A histidine on one helix marks the binding site of this target, a DNA binding HTH domain-containing protein from unclassified Candidatus Rokubacteria. The site also includes several arginines and a loop rich in alanine and proline.

Target sequence: MTSTPSTAPVSPAPTPVASQTAGYHGAVSEFKRRLIESTLHQARGNRTHAARALGLQRTYLLRLIRDLGVAAPPPPQRRRRSAA

Starting antibody Fv: VH: EVQLVQSGAEVKKPGESLKISCKGSGYTKTRPFIGWVRQMPGKGLEWMGIIYIDYSDTRYSPSFQGQVTISADKSITTAYLQWSSLKASDTAMYYCARAKLVRGRIAFDLWGQGTLVTVSS VL: DIVMTQTPLSSPVTLGQPASISCRSSQSLLNDYDINQLSWLQQRPGQPPRLLIYEASKRDSGVPDRFSGSGAGTDFTLKISRVEAEDVGVYYCMQSVSEPDTFGGGTKVEIK

Predicted starting complex, target first:
């Protein structure tokens, strides 16, 4: 999903379409992946912030990112240094 | 076949605006992450920034923050790099590159052919 | 910013002989999964960069097996076991563990 004003990345799971993997579990995995991706982009890659927003432990979120193949930016360690 | 095709070479004067493009072809199902890289004449590579097109999430190197605008048009799978007022020091080759998404890891596995921008009075 | 230091700046080699390029980072390139986010790129004269190695040691598709990468943490090496004429160009290491992504200064490989 796009940025803040109209972002509803936690919207309902995507409906199955012809190009999707068949089955219940495939649809659920795709929903989880897109939810986590959207949350990470909104948190600018901050895994702690994303985990808090999702109500998850950070280490569990890291596991989901790996297992689901989530496409997300690296953590934003540089922002505070640029302000100094 | 997947390709990144950039707009053609530009010869500009200082103070002019410019918008160059990077169009992806052959990838309609992937979530393209497009980075921009500068190479000044005879110099190495410099990461300028990246856009996560599906999320309109744009990130800049501190060296380029406020100097350029990175944007995209999802409907035609095209990323853009834009200057509002060019300087002679902007003379360089500009590459776009796709980030390879392997288990959430990033490597630039596909590169455009480059756009030469020459800025001189 | 993570500083990437490449050595040598220039590597003239005899055809068929090995070449070795070093890249050192100012910080560890290990991500949260203990995977090194280090890539090696080749730029032949007049061409865009090309990915050779990702995750420090994995060859990209279509890259000849004479190219190999090794190392971990902050010290990395690209080796060309037998240099061929087509290997002439500039080689860059690149980290993608922390934004901004940063490149080494490049190593020019040429035939002597």
């Amino acid at each position: 999903m796009t940025s803040t004003p109209s972002t509803a990345p936690v919207s309902p799971a995507p409906t199955p379409v012809a190009s999707q993997t068949a089955g219940y579990h495939g649809a659920v995995s795709e929903f989880k992946r897109r939810l986590i991706e959207s949350t990470l982009h909104q948190a600018r890659g901050n895994r702690t912030h994303a985990a808090r927003a999702l109500g998850l432990q950070r280490t569990y979120l890291l596991r989901l990112i790996r297992d689901l193949g989530v496409a997300a930016p690296p953590p934003p360690q540089r922002r505070r240094r640029s302000a100094a | 076949e997947v390709q990144l095709v950039q707009s053609g070479a530009e010869v500009k004067k200082p103070g002019e605006s410019l918008k160059i493009s990077c169009k992806g072809s052959g990838y309609t199902k992937t979530r393209p992450f497009i980075g921009w890289v500068r190479q000044m004449p005879g110099k190495g590579l410099e990461w300028m920034g990246i856009i996560y097109i599906d999320y309109s999430d744009t990130r800049y190197s501190p060296s380029f923050q406020g100097q350029v605008t990175i944007s995209a048009d999802k409907s035609i799978t095209t990323a853009y790099l834009q200057w509002s007022s060019l300087k002679a020091s902007d003379t360089a080759m500009y590459y776009c590159a796709r980030a390879k998404l392997v288990r959430g890891r990033i490597a630039f596995d596909l590169w455009g052919q480059g756009t030469l921008v020459t800025v001189s009075s | 910013d993570i500083v990437m230091t490449q050595t040598p700046l220039s590597s003239p080699v005899t055809l068929g002989q090995p070449a070795s390029i070093s890249c050192r980072s100012s910080q560890s390139l290990l991500n949260d999964y203990d995977i090194n986010q280090l890539s090696w790129l080749q730029q032949r004269p007049g061409q865009p960069p090309r990915l050779l190695i990702y995750e420090a040691s994995k060859r990209d598709s279509g890259v000849p097996d004479r190219f190999s990468g090794s190392g971990a943490g902050t010290d990395f090496t690209l080796k060309i076991s037998r240099v061929e004429a087509e290997d002439v160009g500039v080689y860059y290491c690149m980290q993608s563990v922390s934004e901004p992504d940063t490149f080494g200064g490049g190593t020019k490989v040429e035939i002597k």

Binder residues carry VH or VL and are numbered sequentially along each chain; all others belong to the target. Every structure here is modeled, so read each effect on binding as a prediction, not a measurement. Each candidate is made from, and compared with, the best design so far, called the template.

## Candidate 1

Problem: What happens with VH R31Q in CDR-H1 and VL E99I in CDR-L3?

Solution: The result is a predicted loss. In the template, VH R31 forms a salt bridge with E37, and VL E99 rests against P74. The candidate has no reliable pose, but glutamine cannot keep that charge pair, a plausible cost.

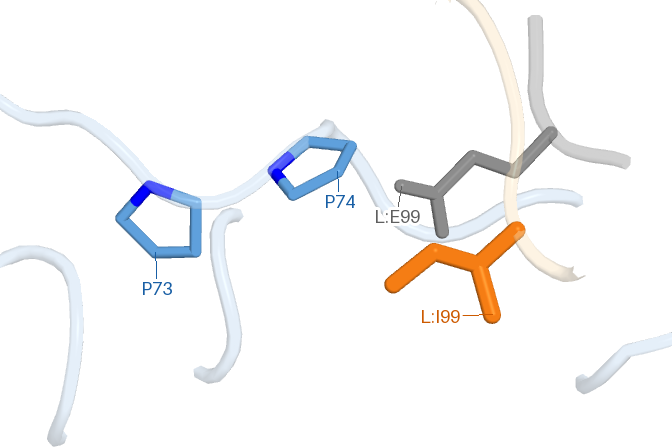
VL E99I near P73 and P74, with the old side chain gray, the new one orange and target residues blue. Dashes in these pictures mark polar contacts in a single prediction; some don't hold up in repeat predictions, and the text doesn't count them.

## Candidate 2

Problem: How do VH Y55F, VH L101F and VL D32G fare together?

Solution: The calculation strongly disfavors them and cannot place the binder with confidence. Phenylalanine lacks the hydroxyl for VH Y55's hydrogen bond to E37, and glycine cannot replace VL D32's salt bridge to R58. VH L101F also adds bulk where leucine meets A71. Any of these could contribute.

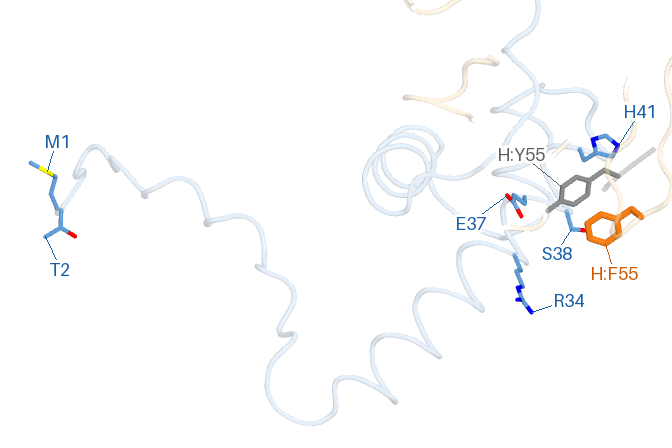
VH Y55F beside target E37, S38 and H41.

## Candidate 3

Problem: What if VH Y55F comes with VH S56L and VL S98D?

Solution: The predicted effect is negative, and the pose is uncertain. Neither serine has much contact in the template, so suspicion falls on the missing tyrosine hydroxyl, although that change is not isolated.

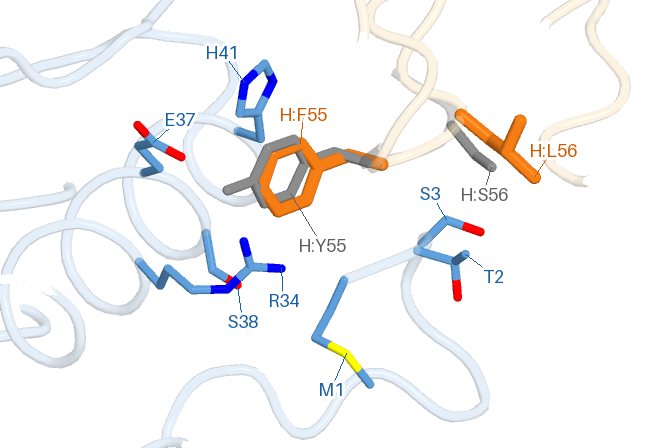
VH Y55F and VH S56L, overlaid on the template's pose, near E37, S38 and H41.

## Candidate 4

Problem: What follows from VH F33I, VH Y55Q and VH L101V, one in each VH CDR?

Solution: A large predicted gain makes this the template. The pose shifts. VH Q55 lies against H41, giving up tyrosine's contacts with E37 and S38, so that hydrogen bond appears dispensable here. VH I33 keeps the contact with A71, while VH V101 meets G69 as well as A71. Smaller side chains may let the target's loop settle better, but no single change can claim the credit.

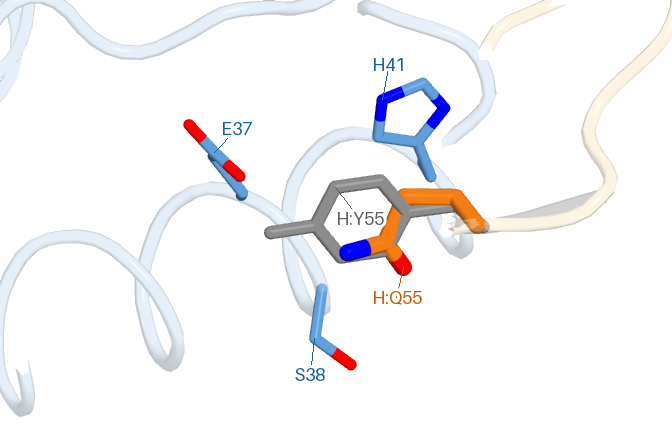
VH Y55Q near E37, S38 and H41, with the old binder overlaid on the new pose.

## Candidate 5

Problem: How does the template respond to VH R31L, VH R105S and VL S96R?

Solution: The predicted loss is large, with no dependable pose. Leucine cannot keep VH R31's salt bridge to E37, and serine offers P74 less surface than VH R105 does. VL S96R puts a long, positive side chain where serine only grazes P74, possibly crowding it.

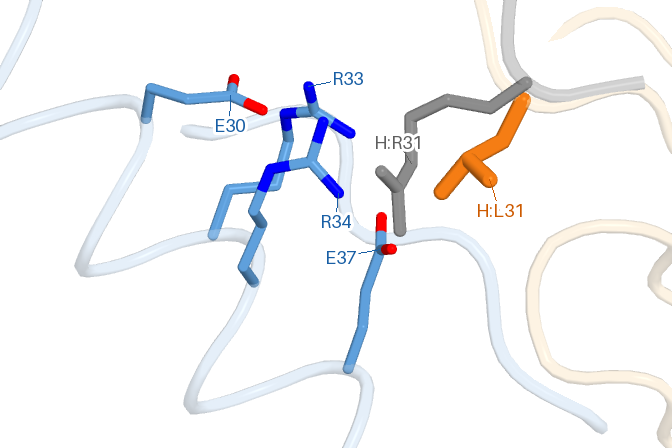
VH R31L, overlaid on the template's pose, near R33, R34 and E37.

## Candidate 6

Problem: What do VH Y27F, VL Y33N and VL S98R do?

Solution: Their predicted effect is strongly negative. VL Y33 lies against L62 and R66 and hydrogen-bonds to the L62 backbone; asparagine only brushes R58, L62 and P75 in a shifted pose. VL R98 gains a hydrogen bond to Q77, and VH position 27 stays out of contact. New polar contacts apparently cannot repay the lost aromatic packing.

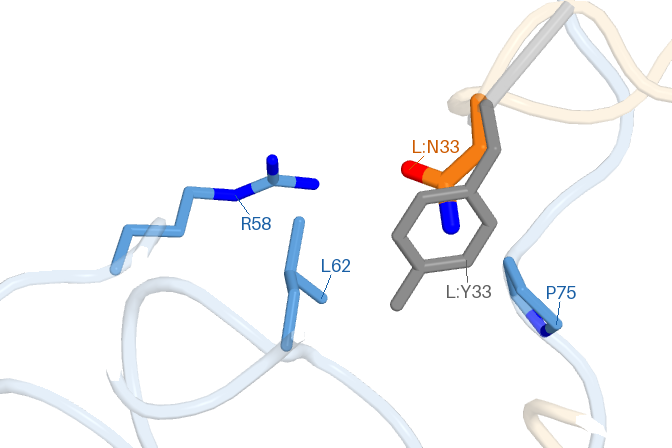
VL Y33N near R58, L62 and P75, with the old binder overlaid on the new pose.

## Candidate 7

Problem: Where do VH G26L, VH R59E and VL L30Q lead?

Solution: They bring a large predicted loss. Of the original residues, only VH R59 has steady contact, touching P73 near the like-charged R44. Glutamate might seem a better neighbor for R44, yet no trustworthy pose emerges, and the cause remains unclear.

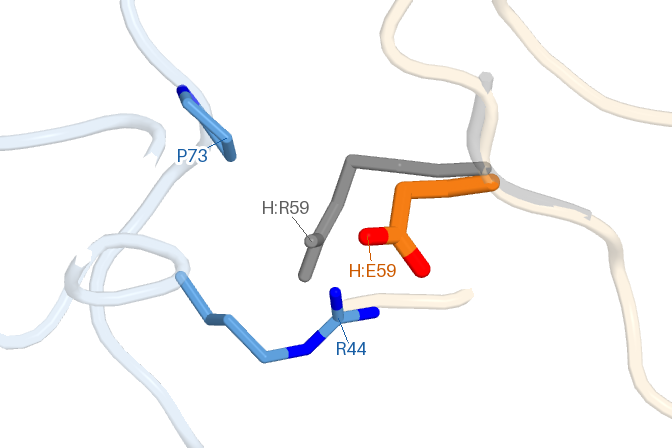
VH R59E, overlaid on the template's pose, near R44 and P73.

## Candidate 8

Problem: What is the effect of pairing VH I33T with VL E99V?

Solution: The pair is strongly disfavored by the calculation, and its placement is unresolved. In the template, VH I33 touches A71 and VL E99 touches P74. Both replacements are shorter and threonine is polar, so they may cover this nonpolar loop less well.

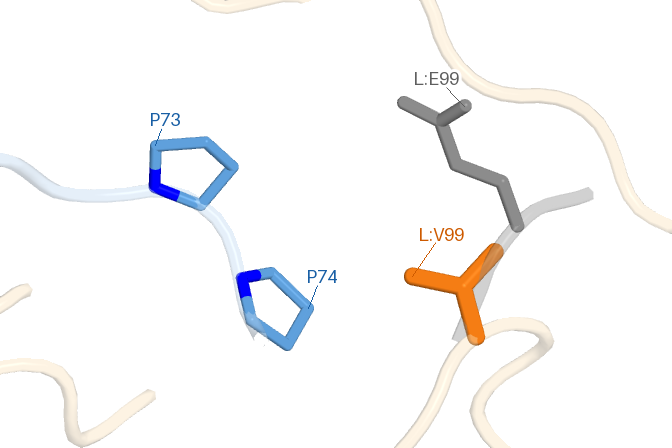
VL E99V beside target P73 and P74.

## Candidate 9

Problem: How do VH K29L, VH V101S and VL E99W compare with the template?

Solution: They give a large predicted loss. VH S101 trades valine's packing against G69 and A71 for a hydrogen bond to the V70 backbone. VL W99 only skims P74 and Q77, and VH position 29 remains out of contact. Poorer packing along the loop is a likely cause.

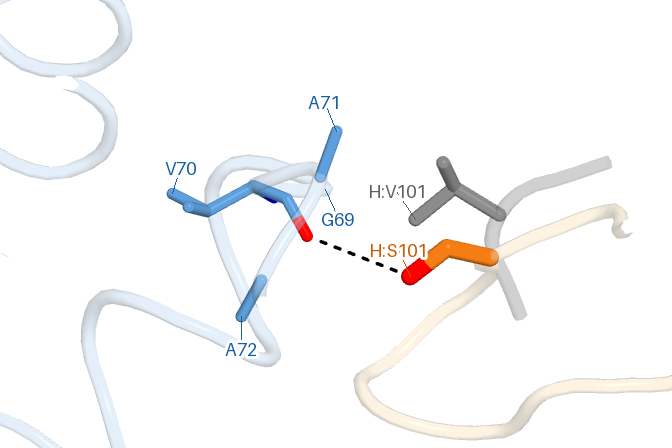
VH V101S beside target G69, V70, A71 and A72.

## Candidate 10

Problem: What comes of VH T30R, VH Q55Y and VL Y33D?

Solution: The predicted effect is negative. In a shifted pose, VH R30 gains a salt bridge to E37 and a hydrogen bond to the G69 backbone, though it sits near the positive R33. VH Y55 regains its contacts with E37 and S38. However, VL D33 hardly reaches L62, and VH V101 leaves G69, losses that may outweigh the additions.

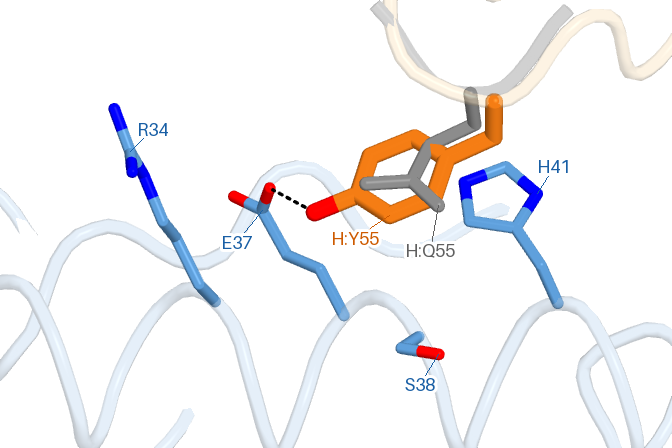
VH Q55Y beside target E37, S38 and H41.

## Candidate 11

Problem: How does VH R59W fare alongside VL Y33M?

Solution: The calculation strongly disfavors this candidate and finds no convincing pose. Methionine lacks the ring and hydroxyl that VL Y33 offers to L62 and R66, while rigid tryptophan may fit poorly where arginine meets P73.

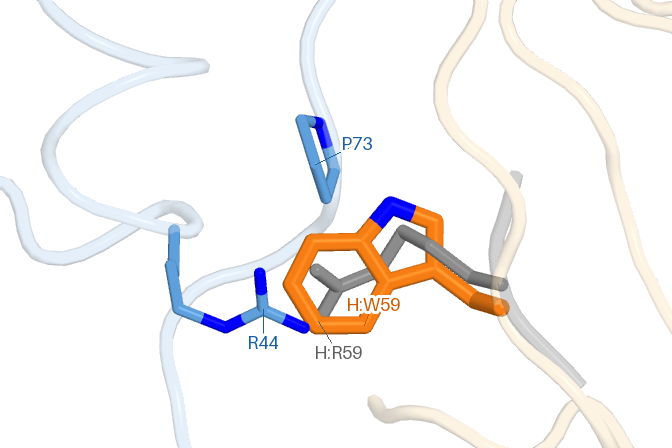
VH R59W, overlaid on the template's pose, near R44 and P73.

## Candidate 12

Problem: What results from VH K29Y, VH D54N and VH G104T?

Solution: A predicted loss results. VH G104 lightly touches R47, I65, V70 and A72, and VH D54 grazes R34; in the shifted pose, none of the new residues holds a steady contact. Glycine may allow a CDR-H3 shape that threonine resists, though the contacts do not settle this.

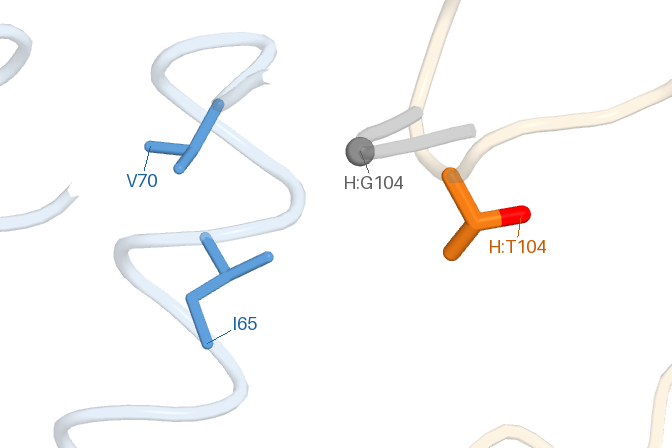
VH G104T near target I65 and V70.

## Candidate 13

Problem: What happens with VH T30W, VH G104D and VL Y33D?

Solution: The predicted effect is strongly negative. Both aspartates form salt bridges with R58, but in a different pose, without tyrosine's packing against L62 and R66. VH position 30 remains out of contact. Matching the target's charge seems a poor substitute for matching its shape.

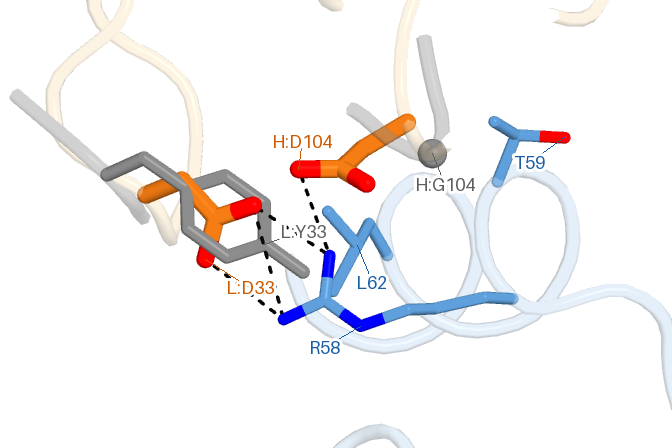
VH G104D and VL Y33D near R58, T59 and L62, with the old binder overlaid on the new pose.

## Candidate 14

Problem: How does the template respond to VH T30S and VH R105Y?

Solution: The calculation favors the pair, and both changes carry forward. VH R105 touches P74 but sits near the positive R47; tyrosine makes light contact with R47 and P75. VH position 30 has no steady contact either way. Relief of charge repulsion is a reasonable, though unisolated, explanation.

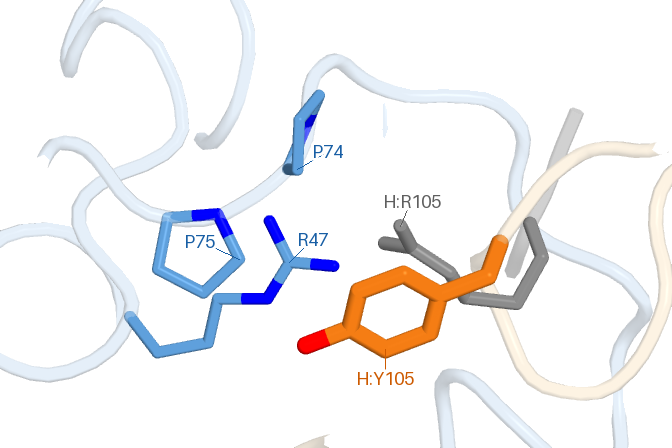
VH R105Y near target R47, P74 and P75.

## Candidate 15

Problem: What do VH D57H, VH R59T and VH R103Y do together?

Solution: They produce a predicted loss. VH H57 keeps the hydrogen bond to H41 and adds contact with P73, but loses aspartate's salt bridge to R44. VH T59 no longer reaches P73, while VH Y103 meets R66 as arginine does. The cost probably lies in the two CDR-H2 changes.

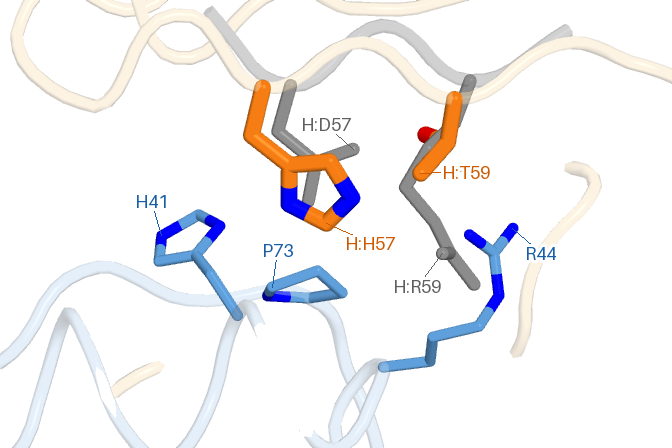
VH D57H and VH R59T beside target H41, R44 and P73.

## Candidate 16

Problem: Where do VH K29S and VL D101Y lead?

Solution: The predicted effect is positive, and this becomes the template. VL D101 has no steady contact, whereas tyrosine rests against P74. Aromatic rings pack well with proline, which may explain the gain, although VH K29S, outside the interface, could contribute indirectly.

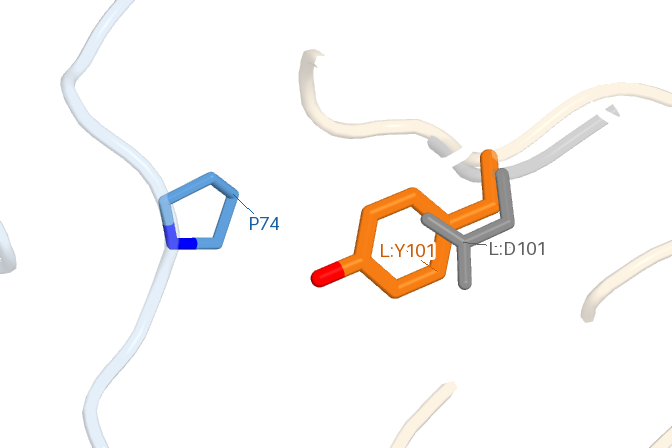
VL D101Y beside target P74.

## Candidate 17

Problem: What is the effect of VH R31T with VH R59K?

Solution: The pair is disfavored by the calculation. VH T31 gives up the salt bridge to E37, the packing against R33 and a hydrogen bond to the G69 backbone. VH K59 keeps its charge but scarcely reaches P73. VH Q55 gains a hydrogen bond to E37, apparently too little to compensate.

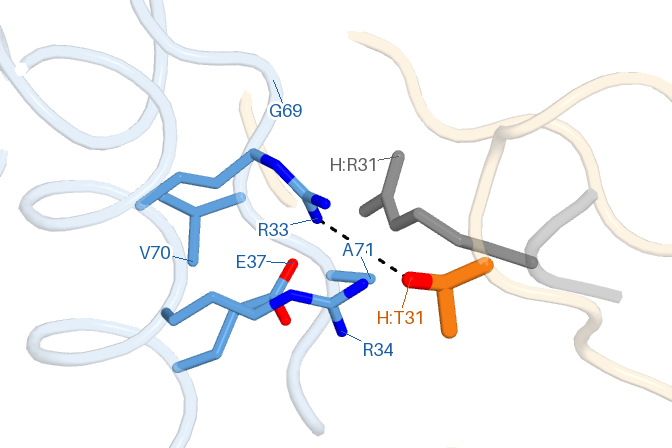
VH R31T near target R33, E37 and G69.

## What the predictions favor

Candidate 16 is the best overall, a large predicted gain over the start. It carries VH K29S, T30S, F33I, Y55Q, L101V and R105Y, plus VL D101Y.

Final sequences: VH: EVQLVQSGAEVKKPGESLKISCKGSGYTSSRPIIGWVRQMPGKGLEWMGIIYIDQSDTRYSPSFQGQVTISADKSITTAYLQWSSLKASDTAMYYCARAKVVRGYIAFDLWGQGTLVTVSS VL: DIVMTQTPLSSPVTLGQPASISCRSSQSLLNDYDINQLSWLQQRPGQPPRLLIYEASKRDSGVPDRFSGSGAGTDFTLKISRVEAEDVGVYYCMQSVSEPYTFGGGTKVEIK

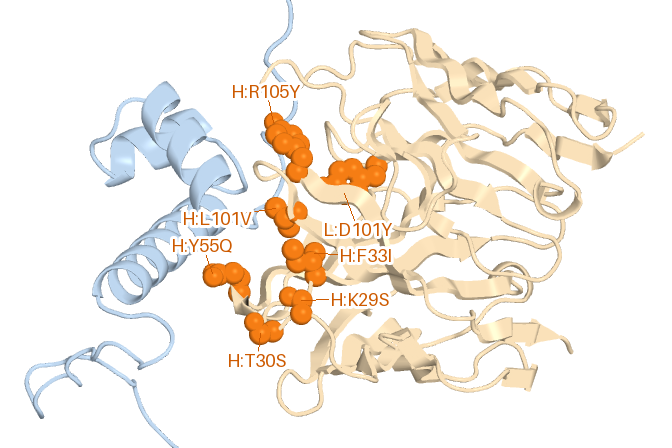
The final complex, with the target pale blue, the binder pale orange and side chains that differ from the start as orange spheres.

Along the target's helices, the predictions favor arginine at VH 31 for E37, with VH Y52, VH Q55 and VH D57 around H41. They also favor aspartate at VL 32 for R58, and tyrosine at VL 33 against L62 and R66.

Along the loop, they favor compact nonpolar side chains at VH 33 and VH 101 near A71, and arginine at VH 59 against P73. Tyrosines at VH 105 and VL 101 join VL E99 around P74.

Candidates that replace VH R31, VH R59, VH G104, VL Y33 or VL E99 all show predicted losses, though always with other changes alongside. The calculations argue for keeping these residues, and against trading close packing for an extra hydrogen bond or salt bridge.